The target is the transcription elongation factor GreA/GreB C-terminal domain-containing protein from Paenibacillus montanisoli.

Target sequence: MCFMISIEKIWEFTIIVSNINETTLHSTVLIGSRVKLRYEDDDSCESYTVVFPNEAQPELNRISFLSPIGRKLLLSKVMQSHELDIPLGVIKINIEGIQFGG

Starting minibinder sequence: MKSKRELLKEAFKKMGIKDEKVQEILVDFFEKVDSLEKASELKKEIIEKLFKVVWEDIKKENPNITEEEVKEKIKNKINFIVSLYLLANLQ

All structures and binding outcomes here are predictions, untested by experiment.

## Positions 15 and 86

Q: What happens with phenylalanine in place of the binder's Met15 (helix 1) and alanine in place of Leu86 (helix 4)?

A: Predicted binding is weaker than for the parent, the starting design. The original side chains touch target Val17 and Met1, respectively. The mutant cannot be placed reliably, so its contacts are unknown, and neither mutation can be blamed alone.

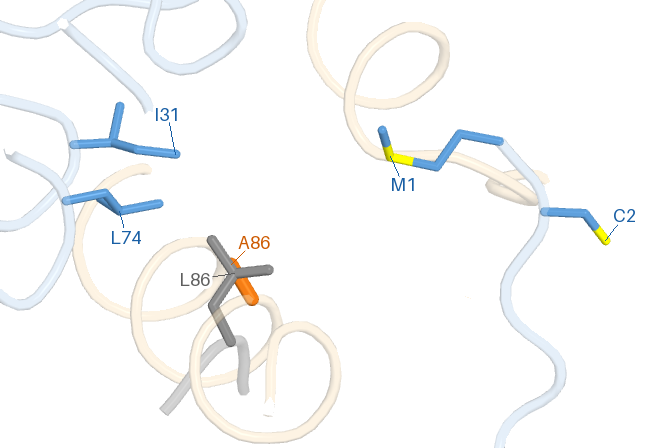
Alanine (orange) in place of binder Leu86 (gray), with target Met1, Cys2, Ile31 and Leu74 in blue. These views use one predicted model apiece and draw its polar contacts as dashes; the discussion ignores those that don't recur across predictions.

## Position 36

Q: How does methionine in place of Leu36, in binder helix 3, fare?

A: Predicted binding is essentially unchanged, and the parent stays. Methionine keeps the contacts with target Phe3 and Phe65 and trades Met1 for Phe52, apparently an even hydrophobic exchange.

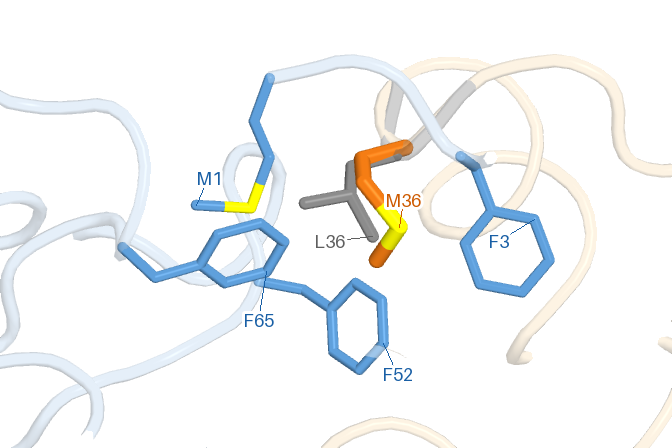
Methionine in place of Leu36, with target Met1, Phe3, Phe52 and Phe65.

## Position 80

Q: What does leucine in place of Phe80 do in binder helix 4?

A: It brings a large predicted gain, and this mutant becomes the parent. Phenylalanine touches target Ile20, Leu25, Leu30 and Phe100, while leucine reaches only Phe100. Elsewhere, binder Phe30 and Ala39 now meet target Phe13 and Phe52, respectively. The smaller side chain may let the whole binder settle better.

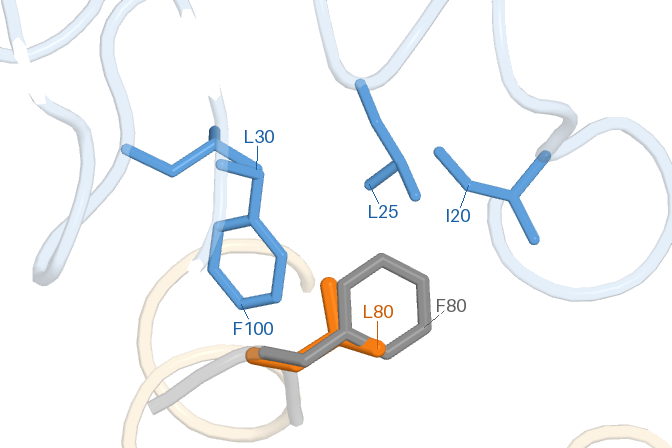
Leucine in place of Phe80, with target Ile20, Leu25, Leu30 and Phe100.

## Position 4

Q: What follows from glutamine in place of Lys4, in binder helix 1?

A: The mutation is computed to be neutral and is not kept. Glutamine still lies against target Ile7 and Ile10 but loses Ser6 and a hydrogen bond to the Ile5 backbone. A new hydrogen bond from binder Asn76 to the backbone of target Gly101 may compensate.

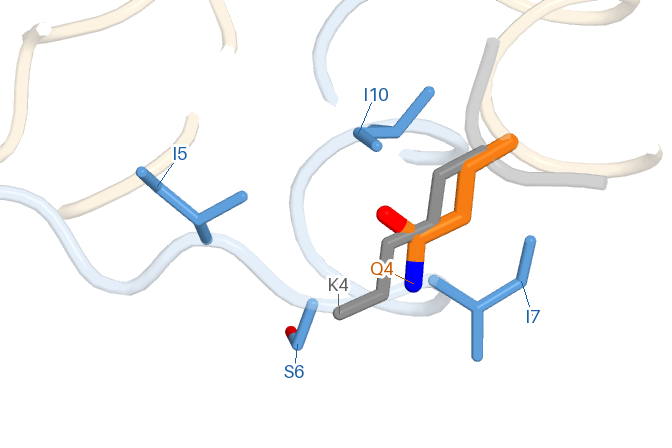
Glutamine in place of Lys4, with target Ile5, Ser6, Ile7 and Ile10.

## Position 43

Q: How does the binder respond to tryptophan in place of Lys43, in helix 3?

A: Predicted binding is much stronger, making this the new parent. Lysine touches target Phe52 and forms a salt bridge with Glu55, whereas tryptophan spreads across Phe52, Asn54 and Glu55. Its broad ring probably suits this patch better than a charge does. Binder Glu37 also gains a salt bridge with target Arg71.

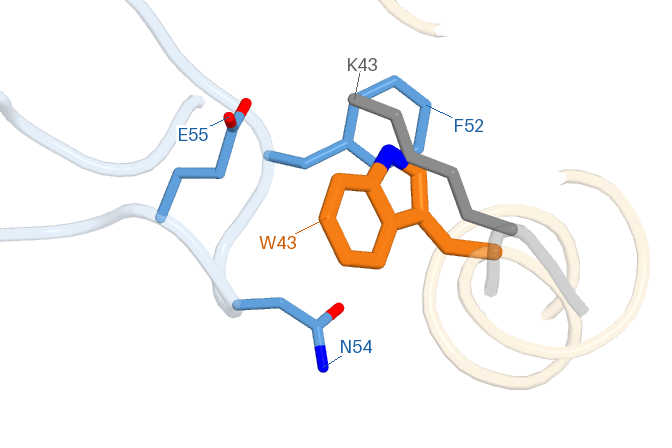
Tryptophan in place of Lys43, with target Phe52, Asn54 and Glu55.

## Positions 2 and 75

Q: What about glutamine in place of the binder's Lys2 (a loop) with asparagine in place of Lys75 (helix 4)?

A: The pair is expected to hurt. Position 2 only grazes target Ile7 either way, while position 75 exchanges a salt bridge with target Glu55 for a hydrogen bond. Losing that charge pairing is a plausible cause, though neither mutation is tested alone.

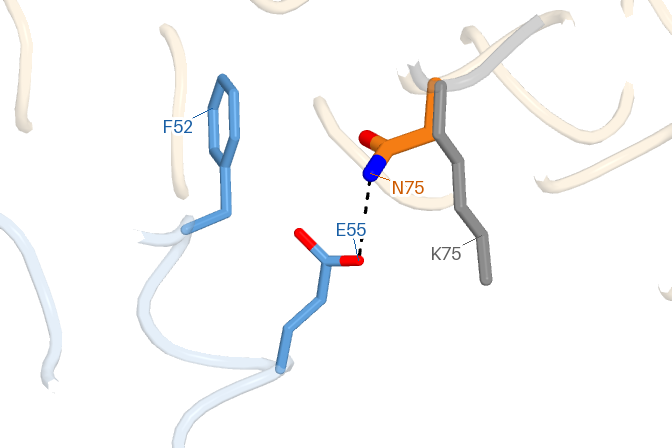
Asparagine in place of Lys75, with target Phe52 and Glu55.

## Position 39

Q: What is the effect of glutamine in place of Ala39, in binder helix 3?

A: The predicted loss is large. Alanine just brushes target Phe52, and glutamine finds no lasting partner. The salt bridge from binder Glu37 to target Arg71 also disappears, suggesting that the longer side chain unsettles the fit.

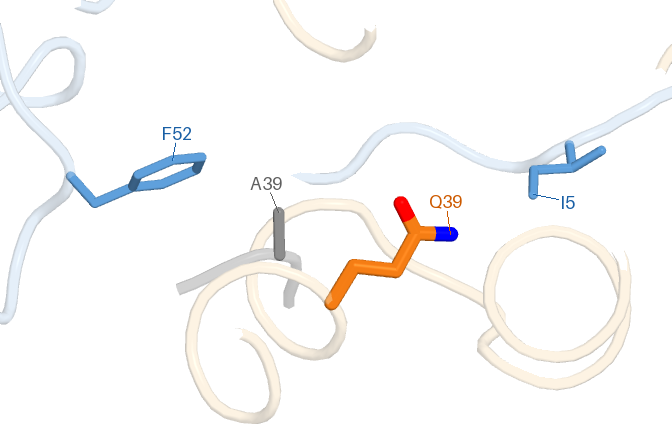
Glutamine in place of Ala39, with target Ile5 and Phe52.

## Positions 3 and 87

Q: What happens with alanine in place of the binder's Ser3 (a loop) and proline in place of Leu87 (helix 4)?

A: Predicted binding is much weaker, and no trustworthy arrangement of the complex emerges. In the parent, Ser3 hardly reaches target Ile7, while Leu87 rests on target Leu75. Proline lacks the backbone NH for a helical hydrogen bond and may distort helix 4, but its effect is not isolated.

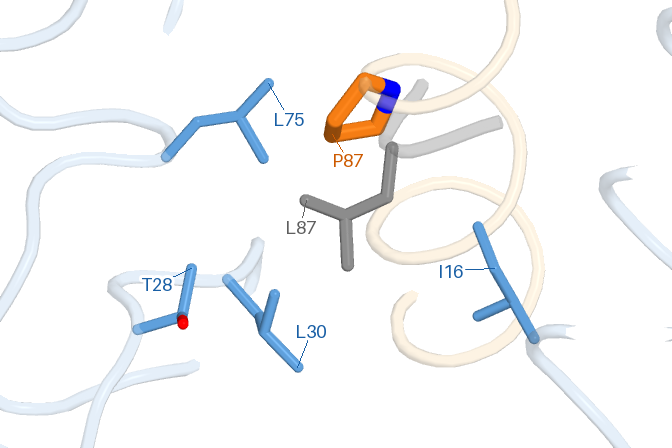
Proline in place of Leu87, laid onto the parent's pose, with target Ile16, Thr28, Leu30 and Leu75.

## Positions 34 and 85

Q: How does the binder fare with glutamate in place of Asp34 (a loop) and alanine in place of Tyr85 (helix 4)?

A: The pair is computed to be favorable and is carried into the parent. Tyrosine contacts target Phe3, Ile10 and Phe13 and hydrogen-bonds to the Met4 backbone; alanine touches Ile5 and Phe13. Position 34 shifts its backbone hydrogen bond from target Phe3 to Ile5, which binder Val33 and Leu86 now also touch. Removing the ring may make room for Ile5, though the credit belongs to the pair.

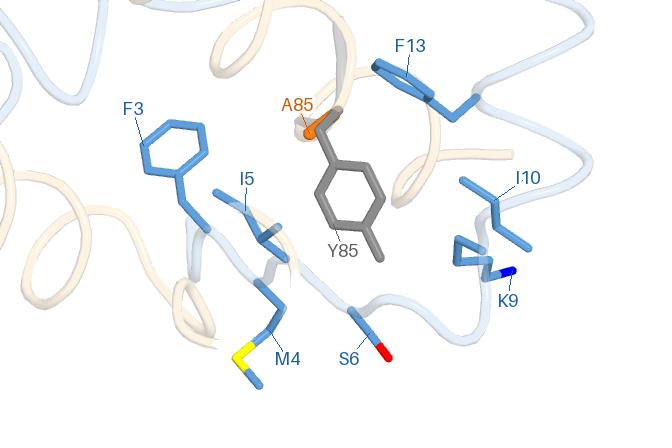
Alanine in place of Tyr85, with target residues including Phe3, Met4, Ile5, Ile10 and Phe13.

## Position 33

Q: What does alanine in place of Val33 do in that binder loop?

A: Predicted binding weakens. Valine lies against target Ile5, whereas alanine meets Phe3, and binder Glu34 loses its backbone hydrogen bond to Ile5. A methyl group may be too small to hold this target segment in position.

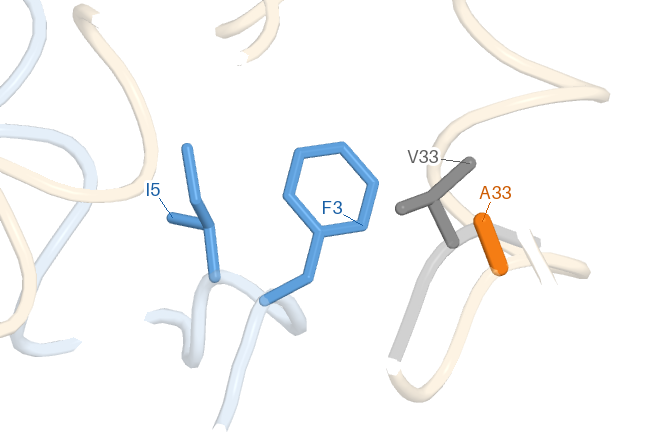
Alanine in place of Val33, with target Phe3 and Ile5.

## Position 79

Q: What follows from serine in place of Asn79, in binder helix 4?

A: It is expected to hurt greatly. Both side chains touch target Ile31, so the local contacts do not explain the result. Farther away, binder Val33 and Glu34 switch from target Ile5 to Phe3, which may reflect a poorer overall fit.

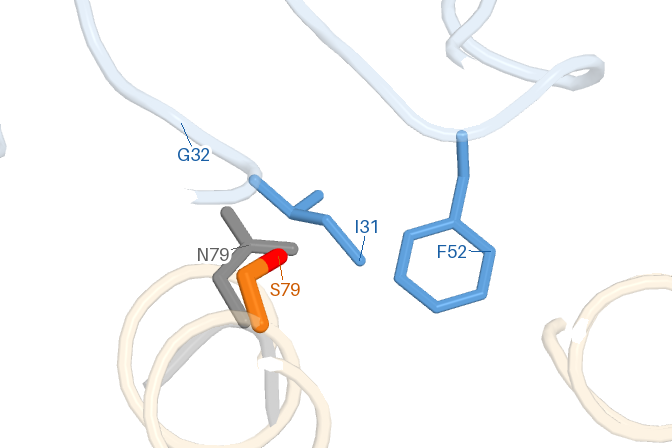
Serine in place of Asn79, with target Ile31, Gly32 and Phe52.

## Position 37

Q: How does valine in place of Glu37, in binder helix 3, compare?

A: It is computed to be highly unfavorable, and the mutant's placement is uncertain. Glutamate leans on target Leu66 and pairs with Arg71. Valine cannot form that salt bridge and suits helices less well, and either could contribute.

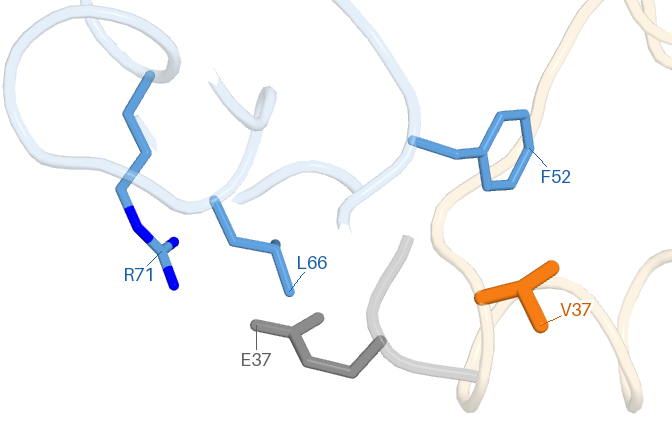
Valine in place of Glu37, laid onto the parent's pose, with target Phe52, Leu66 and Arg71.

## Position 80 again

Q: What happens with isoleucine in place of Leu80, in binder helix 4?

A: The result is a predicted loss. Both isomers touch target Phe100, but binder Ala39 parts from target Phe52. Shape seems to matter as well as size, since isoleucine branches closer to the backbone.

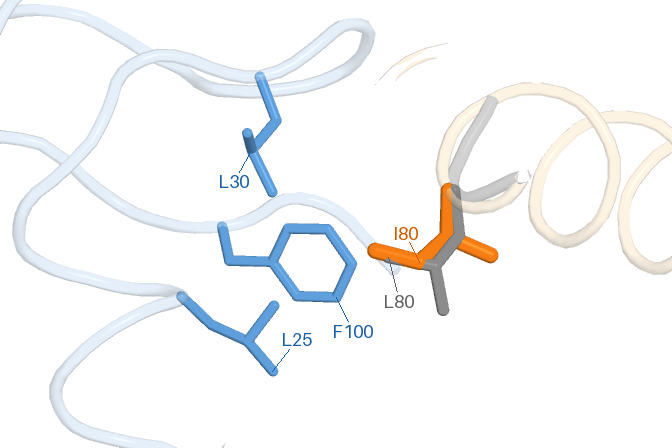
Isoleucine in place of Leu80, with target Leu25, Leu30 and Phe100.

## Positions 89 and 90

Q: What about glutamine in place of both Asn89 and Leu90, in binder helix 4?

A: Predicted binding holds about level, so the parent stands. Gln89 preserves the contacts with target Met4, Ile5 and Lys9 and the hydrogen bond to the Ser6 backbone. Binder Gln90 touches target Leu75, as leucine does.

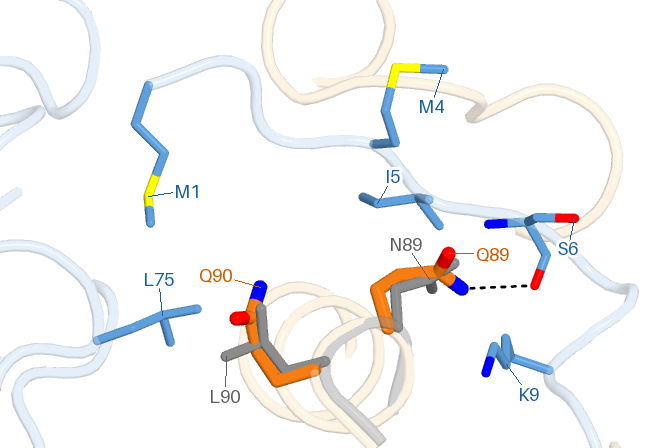
Glutamines in place of Asn89 and Leu90, with target Met1, Met4, Ile5, Ser6, Lys9 and Leu75.

## Positions 44 and 90

Q: What is the effect of aspartate in place of the binder's Lys44 (helix 3) with glutamine in place of Leu90 (helix 4)?

A: Neither gain nor loss is predicted, and the pair is not adopted. Lys44 has no consistent target partner, and aspartate only skims target Asn54, so the charge reversal seems peripheral. Position 90 again keeps its contact with target Leu75.

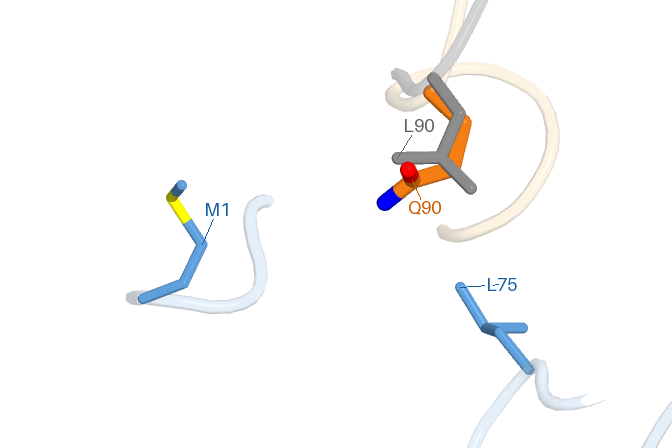
Glutamine in place of Leu90, with target Met1 and Leu75.

## Position 33 again

Q: What does isoleucine in place of the binder's loop residue Val33 do?

A: It is expected to make little difference, and valine stays. Both touch target Ile5, which supports the idea that this contact needs more hydrophobic bulk than alanine offers.

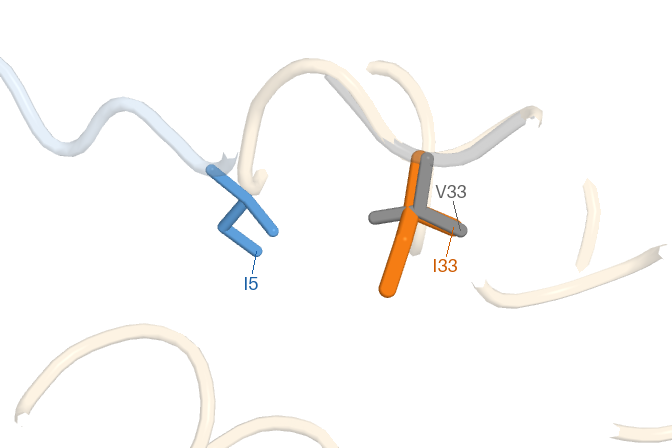
Isoleucine in place of Val33, with target Ile5.

## Positions 36 and 78

Q: How does the binder respond to isoleucine in place of Leu36 (helix 3) and leucine in place of Ile78 (helix 4)?

A: Predicted binding is far weaker. Position 36 adds target Met1 and Leu66 to its contacts with Phe3 and Phe65, but position 78 loses target Phe52. Binder Glu34 also loses its backbone hydrogen bond to target Ile5. Either mutation, or both, could be responsible.

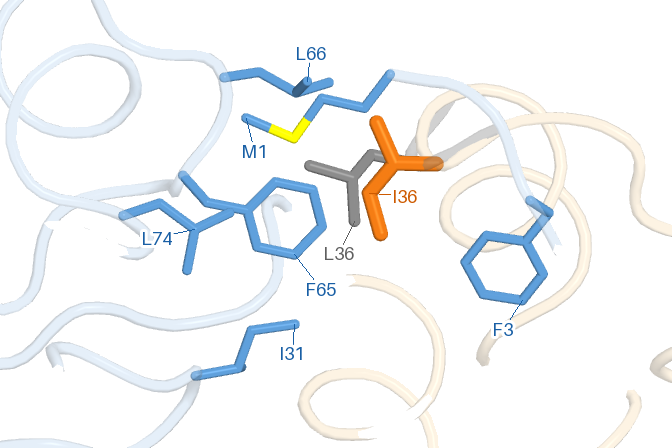
Isoleucine in place of Leu36, with target residues including Met1, Phe3, Phe65 and Leu66.

## Position 36 again

Q: What follows from valine in place of Leu36, in binder helix 3?

A: The mutation is computed to be unfavorable. Valine still touches target Phe3 and Phe65, although binder Asn89 loses contact with target Ile5 and Lys9. Since methionine is tolerated, this site may prefer a longer side chain with no branch next to the backbone.

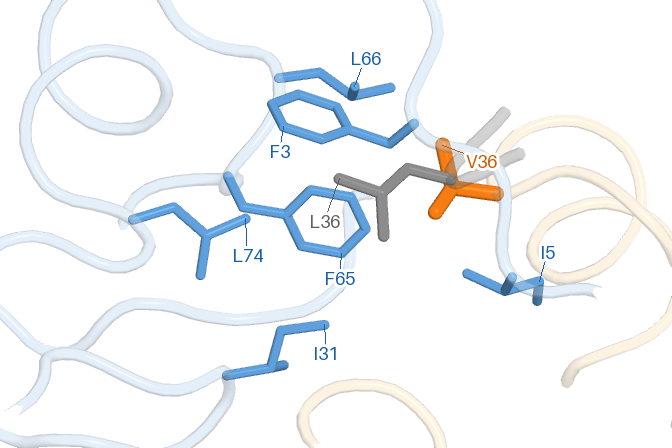
Valine in place of Leu36, with target residues including Phe3, Ile5 and Phe65.

## The best design and what the target favors

The best design has glutamate in place of Asp34, tryptophan in place of Lys43, leucine in place of Phe80 and alanine in place of Tyr85. Its predicted binding is much stronger than the starting design's, and its interface is modelled with confidence.

Final sequence: MKSKRELLKEAFKKMGIKDEKVQEILVDFFEKVESLEKASELWKEIIEKLFKVVWEDIKKENPNITEEEVKEKIKNKINLIVSLALLANLQ

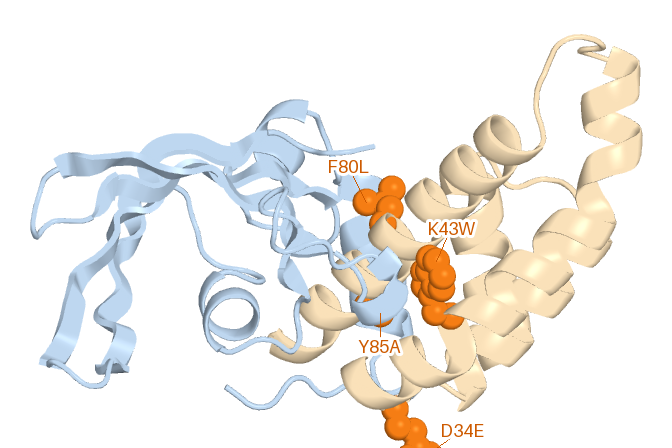
The whole final complex, with the target pale blue, the binder pale orange and the side chains that differ from the start as orange spheres.

The predictions favor a largely hydrophobic interface with carefully sized side chains. Binder helix 1 covers target Ile10, Phe13 and Val17. Helix 4 does best with leucine at 80 against target Phe100, asparagine at 79 against target Ile31, and alanine at 85, tested only alongside glutamate at 34. Target Ile5 is suited by valine or isoleucine at binder position 33, target Phe3 and Phe65 by leucine or methionine at 36, and the patch around target Phe52 by tryptophan at 43. Salt bridges from binder Glu37 to target Arg71 and from binder Lys75 to target Glu55 appear worth keeping, while binder positions 4, 44, 89 and 90 tolerate the mutations tried.

In the binder, the predictions disfavor alanine at 33, valine at 36 or 37, glutamine at 39, serine at 79, and phenylalanine or isoleucine at 80. Proline within helix 4 is probably also best avoided, though that evidence comes from a double mutant.